Mutating a minibinder against a YbgC/FadM family thioesterase

The target is a YbgC/FadM family acyl-CoA thioesterase from Sandarakinorhabdus.

Target sequence: MSALPSSGVLDGGVHRLQLRVYFEDTDTAAIVYHAKYLHFLERGRTEFLRVAGIDHAAAVREGLGAYAVTQMDCRWLRPARLDDVLLVETRLISVRAAACRIDQAIIRDGTPIFTANLTAAFLDPAGRPRRQPRDWLALYHSLIPQDA

Starting binder sequence: GDDDDDDRVEFFDVEVPSDESPASYARRLLSAFLTGDEDNPLGRRFREQFGEDAEDIEVSFAADGNEARLRVSARVDGRERALLVRLRARPPQ

All structures and mutation effects described here come from computation, not from experimental measurement.

Variant 1. The starting binder, the first parent, received L30->N/I57->T/F61->A. L30 in its first helix grazed target L38 and M72, loop residue I57 lay against target H34 and W76, and F61 in its second strand covered target V69 through M72. Computed binding went down sharply. No reliable complex emerged, perhaps because so much hydrophobic surface was removed at once.

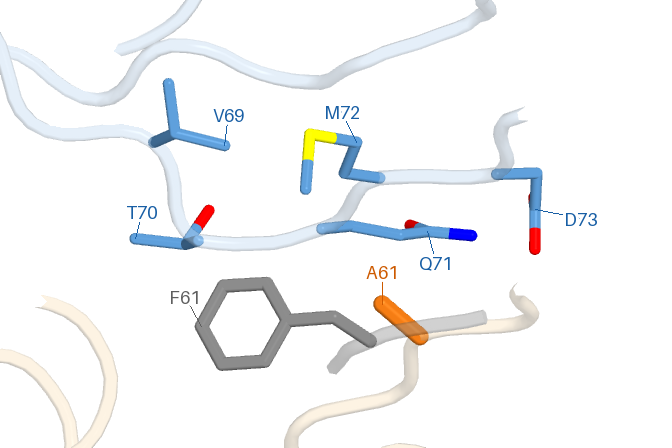
F61->A on the parent's pose, with the old side chain gray, the new one orange and target V69 through D73 blue. Each close-up shows one of several predicted models, with close polar atoms joined by dashes; a bond that most other predictions lack is treated as absent in the text.

Variant 2. In S60->T/L83->F, the strand serine had hydrogen-bonded to target D73, while L83, in the fourth strand, had no consistent target contact. The pair was predicted to impair binding severely. Its placement on the target was uncertain, and the parent's contacts offer no clear explanation.

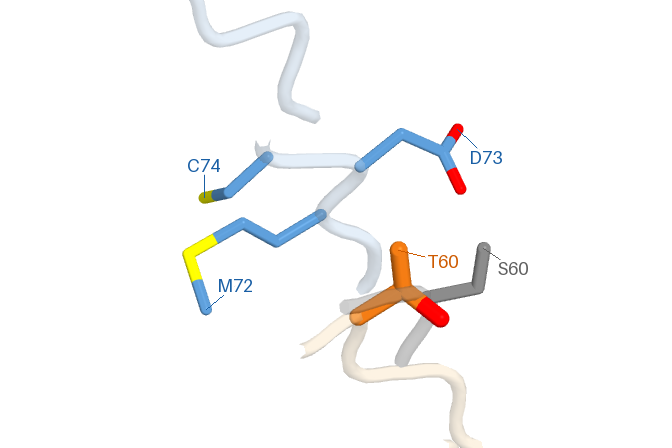
S60->T overlaid on the parent's pose, beside target M72, D73 and C74.

Variant 3. R27->L/A63->V replaced a helix arginine that hydrogen-bonded to the backbone of target V69 and a strand alanine whose backbone paired with target T70. The variant ranked about level with the parent, which was retained. L27 only brushed target M72, while V63 kept the pairing and added packing on T70, possibly offsetting the lost hydrogen bond.

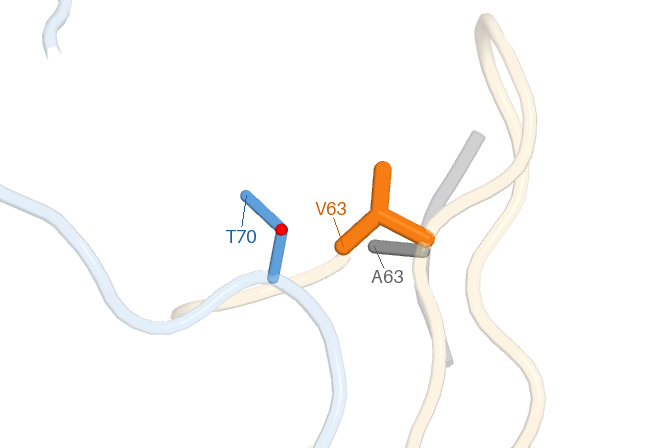
A63->V next to target T70.

Variant 4. L30->I/L34->Y altered the first helix, where L30 skimmed target L38 and M72 and L34 nestled among target H34, A35, L38 and W76. The result was expected to be a weaker binder. I30 packed against L38, but Y34 retained only H34, suggesting that a large, rigid ring fitted this patch poorly.

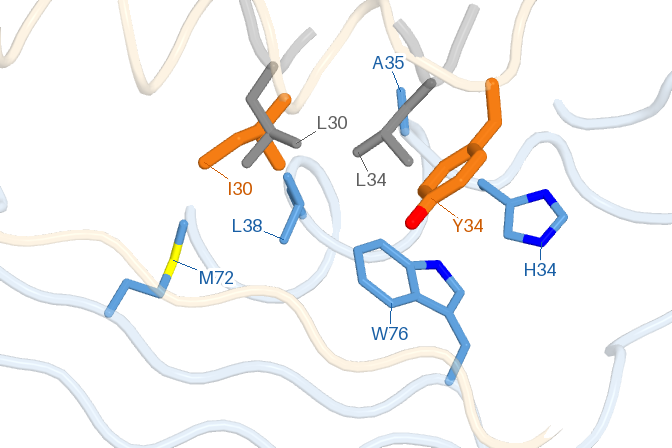
L34->Y and L30->I with target H34, A35, L38, M72 and W76.

Variant 5. R27->A/L34->M/F61->L changed the hydrogen-bond donor to target V69, the leucine at the target's H34/W76 patch and the ring over target V69 through M72. Computed binding fell. A27 made no lasting contact, M34 lost target L38, and L61 kept only its backbone bond to target M72. Any of these losses could have contributed.

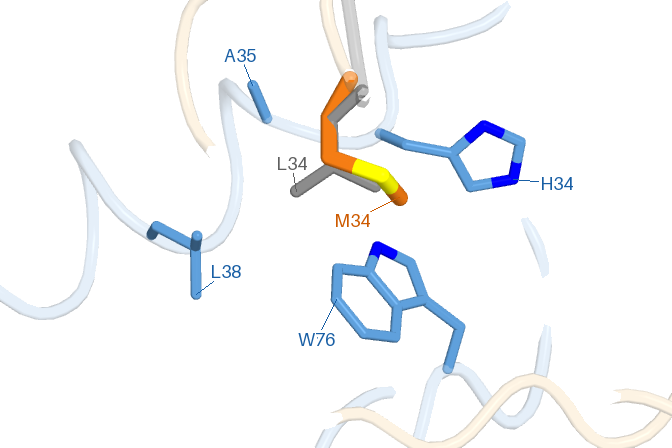
L34->M among target H34, A35, L38 and W76.

Variant 6. R27->G/I57->K exchanged the arginine that reached the target's V69 backbone and the isoleucine resting on target H34 and W76. These mutations were expected to hurt badly. No dependable binding mode was found. Glycine can destabilize a helix, and lysine brings charge to an aromatic patch, so either might have been responsible.

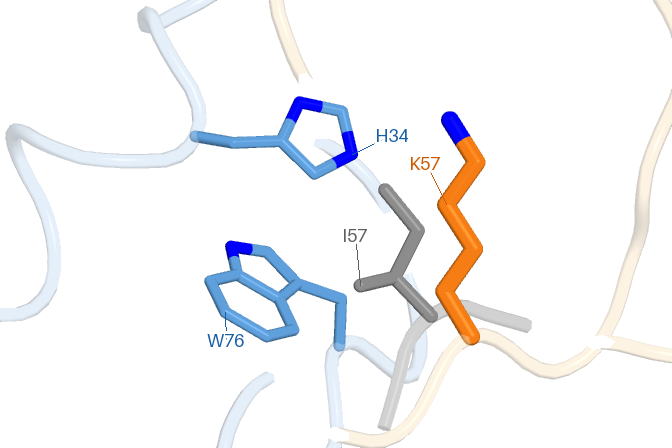
I57->K beside target H34 and W76.

Variant 7. In R27->D/D56->M/F61->S, the original residues had respectively hydrogen-bonded to target V69, grazed target W76 from the loop and covered target V69 through M72. This variant ranked far worse, and the complex could not be modelled with confidence. Aspartate cannot normally donate a hydrogen bond as arginine does, and serine offers little packing, which may together explain the drop.

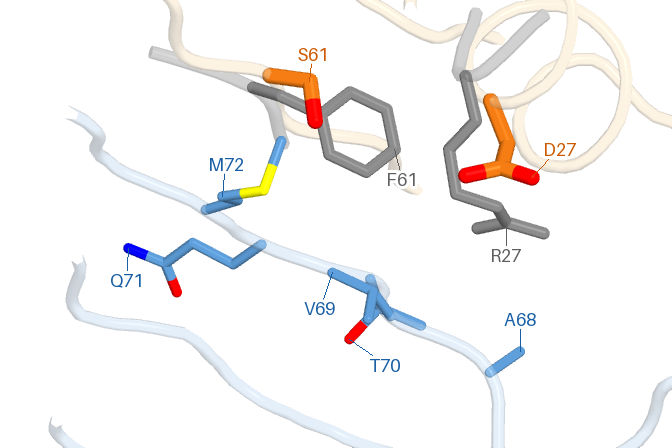
F61->S and R27->D superimposed on the parent's pose, near target A68 through M72.

Variant 8. I57->L/V59->A involved two residues touching target W76. I57 also touched target H34 and paired with the W76 backbone, while V59 paired with target C74. Computed binding went up, and this became the parent. Both new residues preserved those contacts, although binder L34 lost target L38 and binder S60 traded its hydrogen bond with target D73 for packing. The contacts do not explain the gain, but a subtly better fit around W76 is plausible.

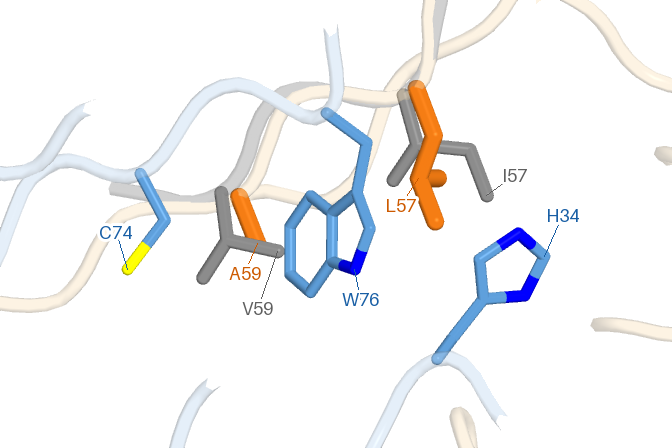
I57->L and V59->A with target H34, C74 and W76.

Variant 9. F33->V/E58->R/F61->M changed a helix residue with no regular target contact, a strand glutamate lying against target R75, and the ring on target V69, T70 and M72. The combination was predicted to improve binding and was carried forward. M61 still packed on V69 and T70 and paired with the M72 backbone. R58 lay against R75 despite their like charges. With no new contact gained, the source of the benefit remained unclear.

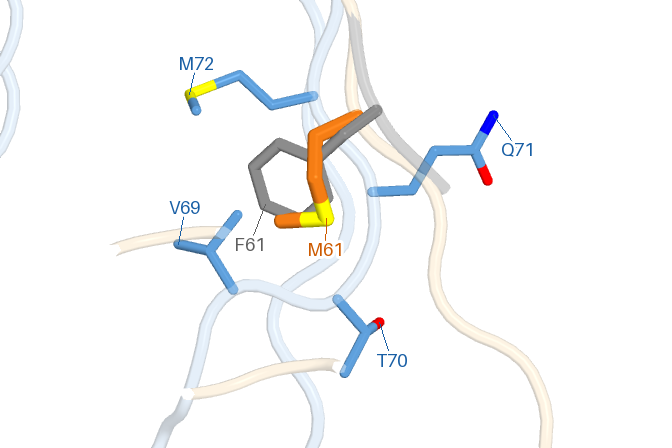
F61->M alongside target V69, T70, Q71 and M72.

Variant 10. In R27->E/F46->E/R58->M, R27 had packed on target V69 and bonded to its backbone, F46 in the second helix had brushed target H34, and R58 had adjoined target R75. A weaker binder was expected. E27 formed a salt bridge with target R45, M58 packed on R75 without repulsion, and binder S31 gained a hydrogen bond to target H39. Losing the V69 bond or charging position 46 may have outweighed these gains.

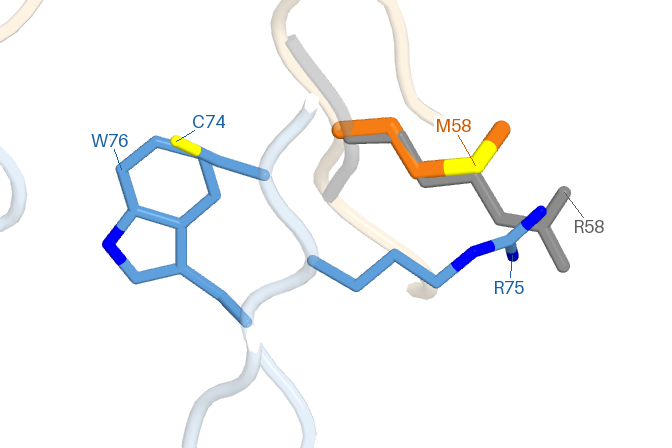
R58->M near target C74, R75 and W76.

Variant 11. L57->V/A59->G shortened both side chains beside target W76, the first of which also met target H34. The variant ranked worse. V57 kept its contacts, but G59 no longer packed on W76, and binder R27 and M61 each lost an interaction with target V69. Glycine may have removed a useful methyl group and loosened the strand.

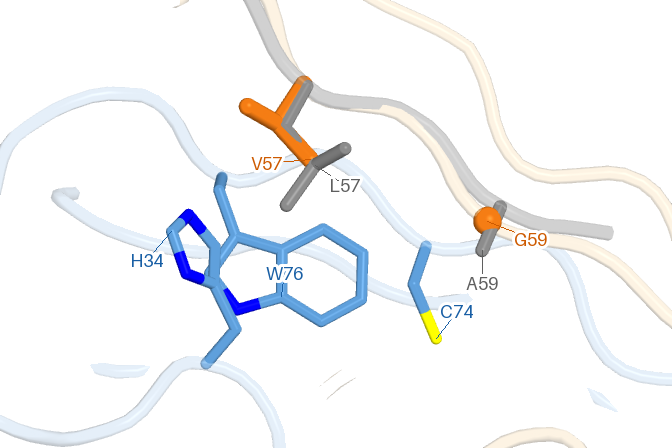
L57->V and A59->G facing target H34, C74 and W76.

Variant 12. L34->Y/A59->K replaced the leucine on target H34, A35 and W76 and the alanine that touched W76 and paired with target C74. Computed binding dropped steeply. K59 maintained the alanine's contacts and binder R58 gained a salt bridge to target D73, but Y34 had no stable hold on the target. Two larger side chains probably crowded the space around W76.

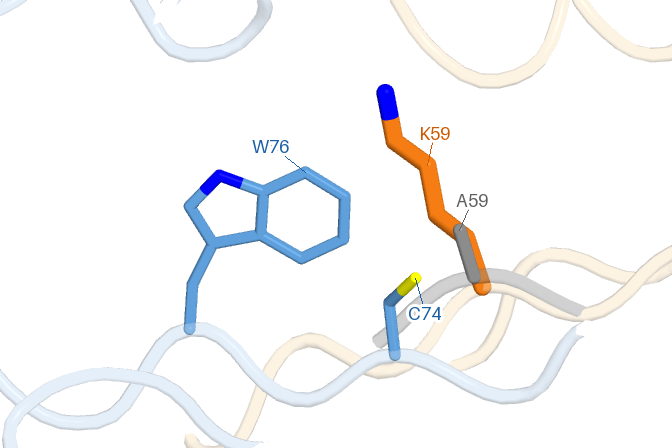
A59->K beside target C74 and W76.

Variant 13. R27->N/S31->E modified the first helix, where R27 packed on and hydrogen-bonded to target V69 and S31 only just reached target A35 and H39. The pair was expected to help, and the variant became the parent. N27 preserved the bond to the V69 backbone with a shorter side chain, while E31 hydrogen-bonded to H39 and packed against it. Glutamate's longer reach may have secured the helix, although neither mutation was tested alone.

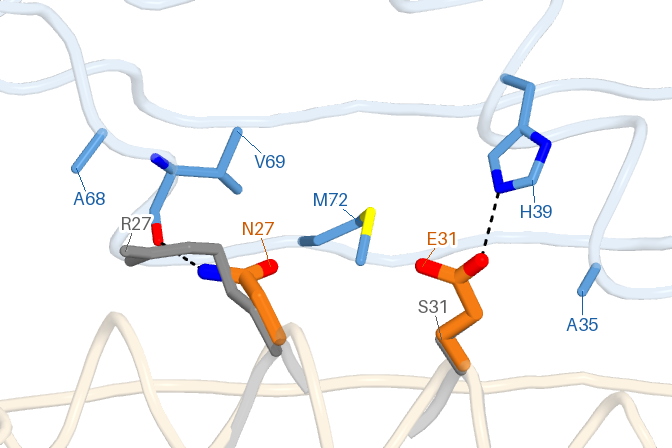
R27->N and S31->E with target A35, H39, A68, V69 and M72.

Variant 14. L34->Y/L57->M substituted two leucines that shared target H34 and W76. In this parent, L34 also met target A35 and L38. Binding was predicted to be greatly impaired. M57 reproduced the old contacts and Y34 lost only L38, a modest change for so large an effect. Still, every variant carrying Y34 had ranked worse, which cast suspicion on the tyrosine.

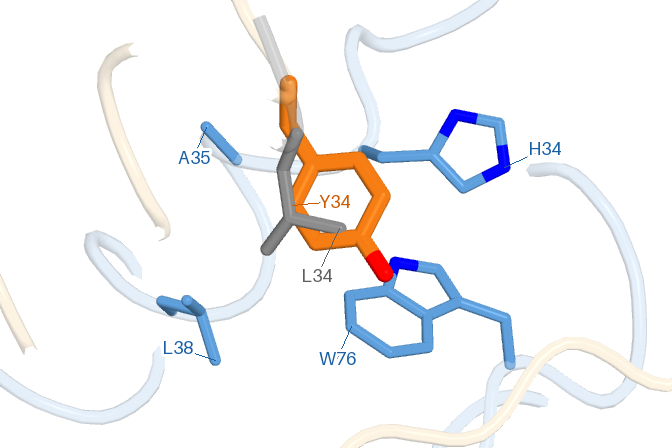
L34->Y amid target H34, A35, L38 and W76.

Variant 15. S60->D/A62->I changed two strand residues in marginal contact, the first with target M72 and D73 and the second with target T70 and Q71. Computed binding hardly moved, so the parent stayed. I62 packed on Q71 and binder R58 formed a salt bridge with D73, but D60 placed a negative charge near that same aspartate. Gains and repulsion may have cancelled.

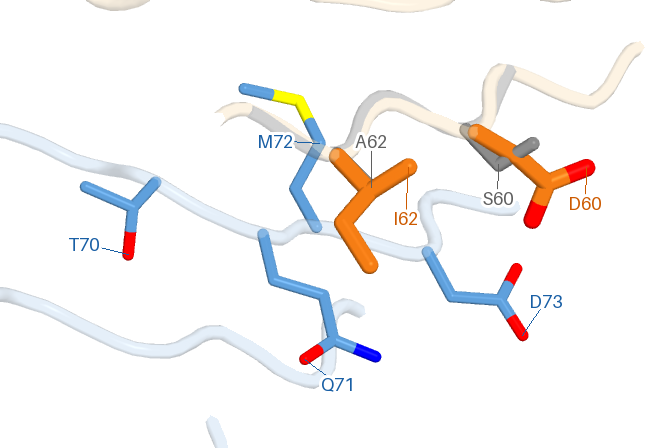
S60->D and A62->I opposite target T70 through D73.

Variant 16. In F46->I/M61->K/A63->V, F46 had skimmed target H34, M61 had packed on target V69 and T70, and A63 had paired with the T70 backbone. A much weaker binder was expected. I46 lost touch with the target, while V63 added packing on T70. K61 gave up T70 and hydrogen-bonded to the V69 backbone, which binder N27 no longer did. Lysine may have displaced that partner while bringing charge into a hydrophobic site.

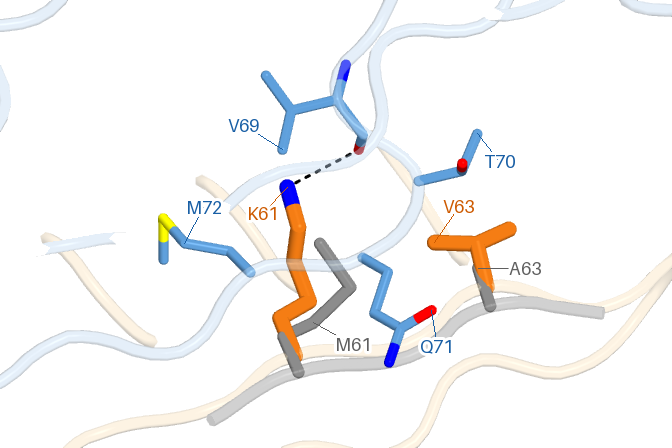
M61->K and A63->V along target V69 through M72.

Variant 17. T35->F/S60->L enlarged a helix residue that grazed target A35 and a strand residue that grazed target M72 and D73. The ranking was essentially unchanged, and neither mutation was kept. F35 spread over target Y33, A35, K36 and H39, and L60 packed on D73. These added contacts brought no clear predicted benefit, perhaps because they lay at the rim of the interface.

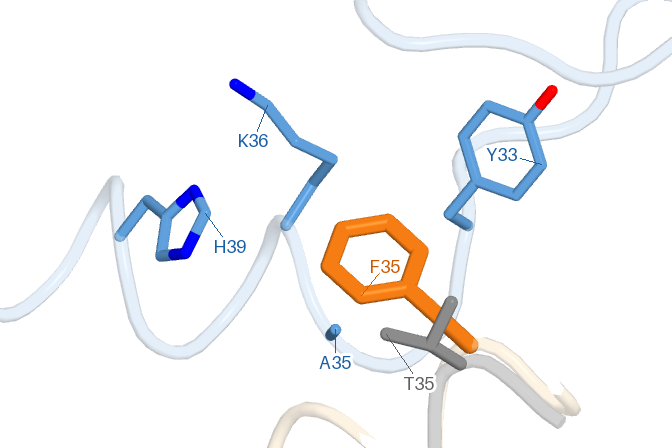
T35->F with target Y33, A35, K36 and H39.

The best design was variant 13, carrying R27->N/S31->E/F33->V/I57->L/E58->R/V59->A/F61->M. It ranked far better than the starting binder, and its interface was modelled with confidence.

Final binder sequence: GDDDDDDRVEFFDVEVPSDESPASYANRLLEAVLTGDEDNPLGRRFREQFGEDAEDLRASMAADGNEARLRVSARVDGRERALLVRLRARPPQ

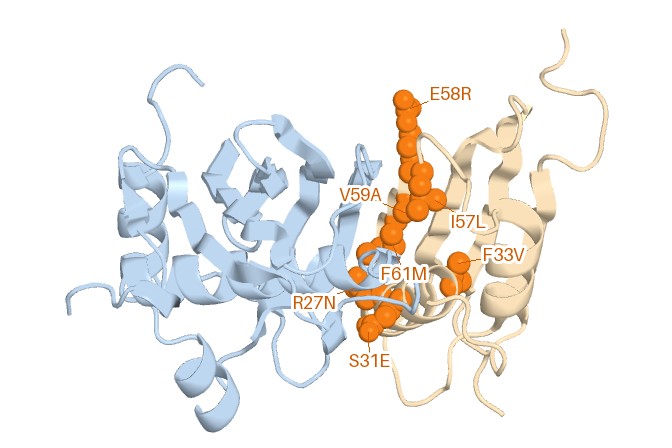
The final complex, with the target pale blue, the binder pale orange and side chains that differ from the start as orange spheres.

The predictions favored a binder that paired its backbone with the target's exposed strand, using positions 57, 59, 61 and 63 against target W76, C74, M72 and T70. Around target H34, A35, L38 and W76, they favored snug aliphatic side chains: leucine at binder positions 30, 34 and 57 and alanine at 59. Methionine at 61 suited target V69 and T70. On the helix, the best combination was a hydrogen-bond donor at 27 for the target's V69 backbone, though leucine was tolerated there, and glutamate at 31 for target H39.

Because mutations always came in groups, these preferences remain inferences. The predictions argued against tyrosine at 34, polar or charged residues at 57 and 61, glycine or lysine at 59, and very small or acidic residues at 27. Extra packing at 35, 60, 62 and 63 brought no evident gain, so the predictions favored a close fit at the central positions over additional contacts around them.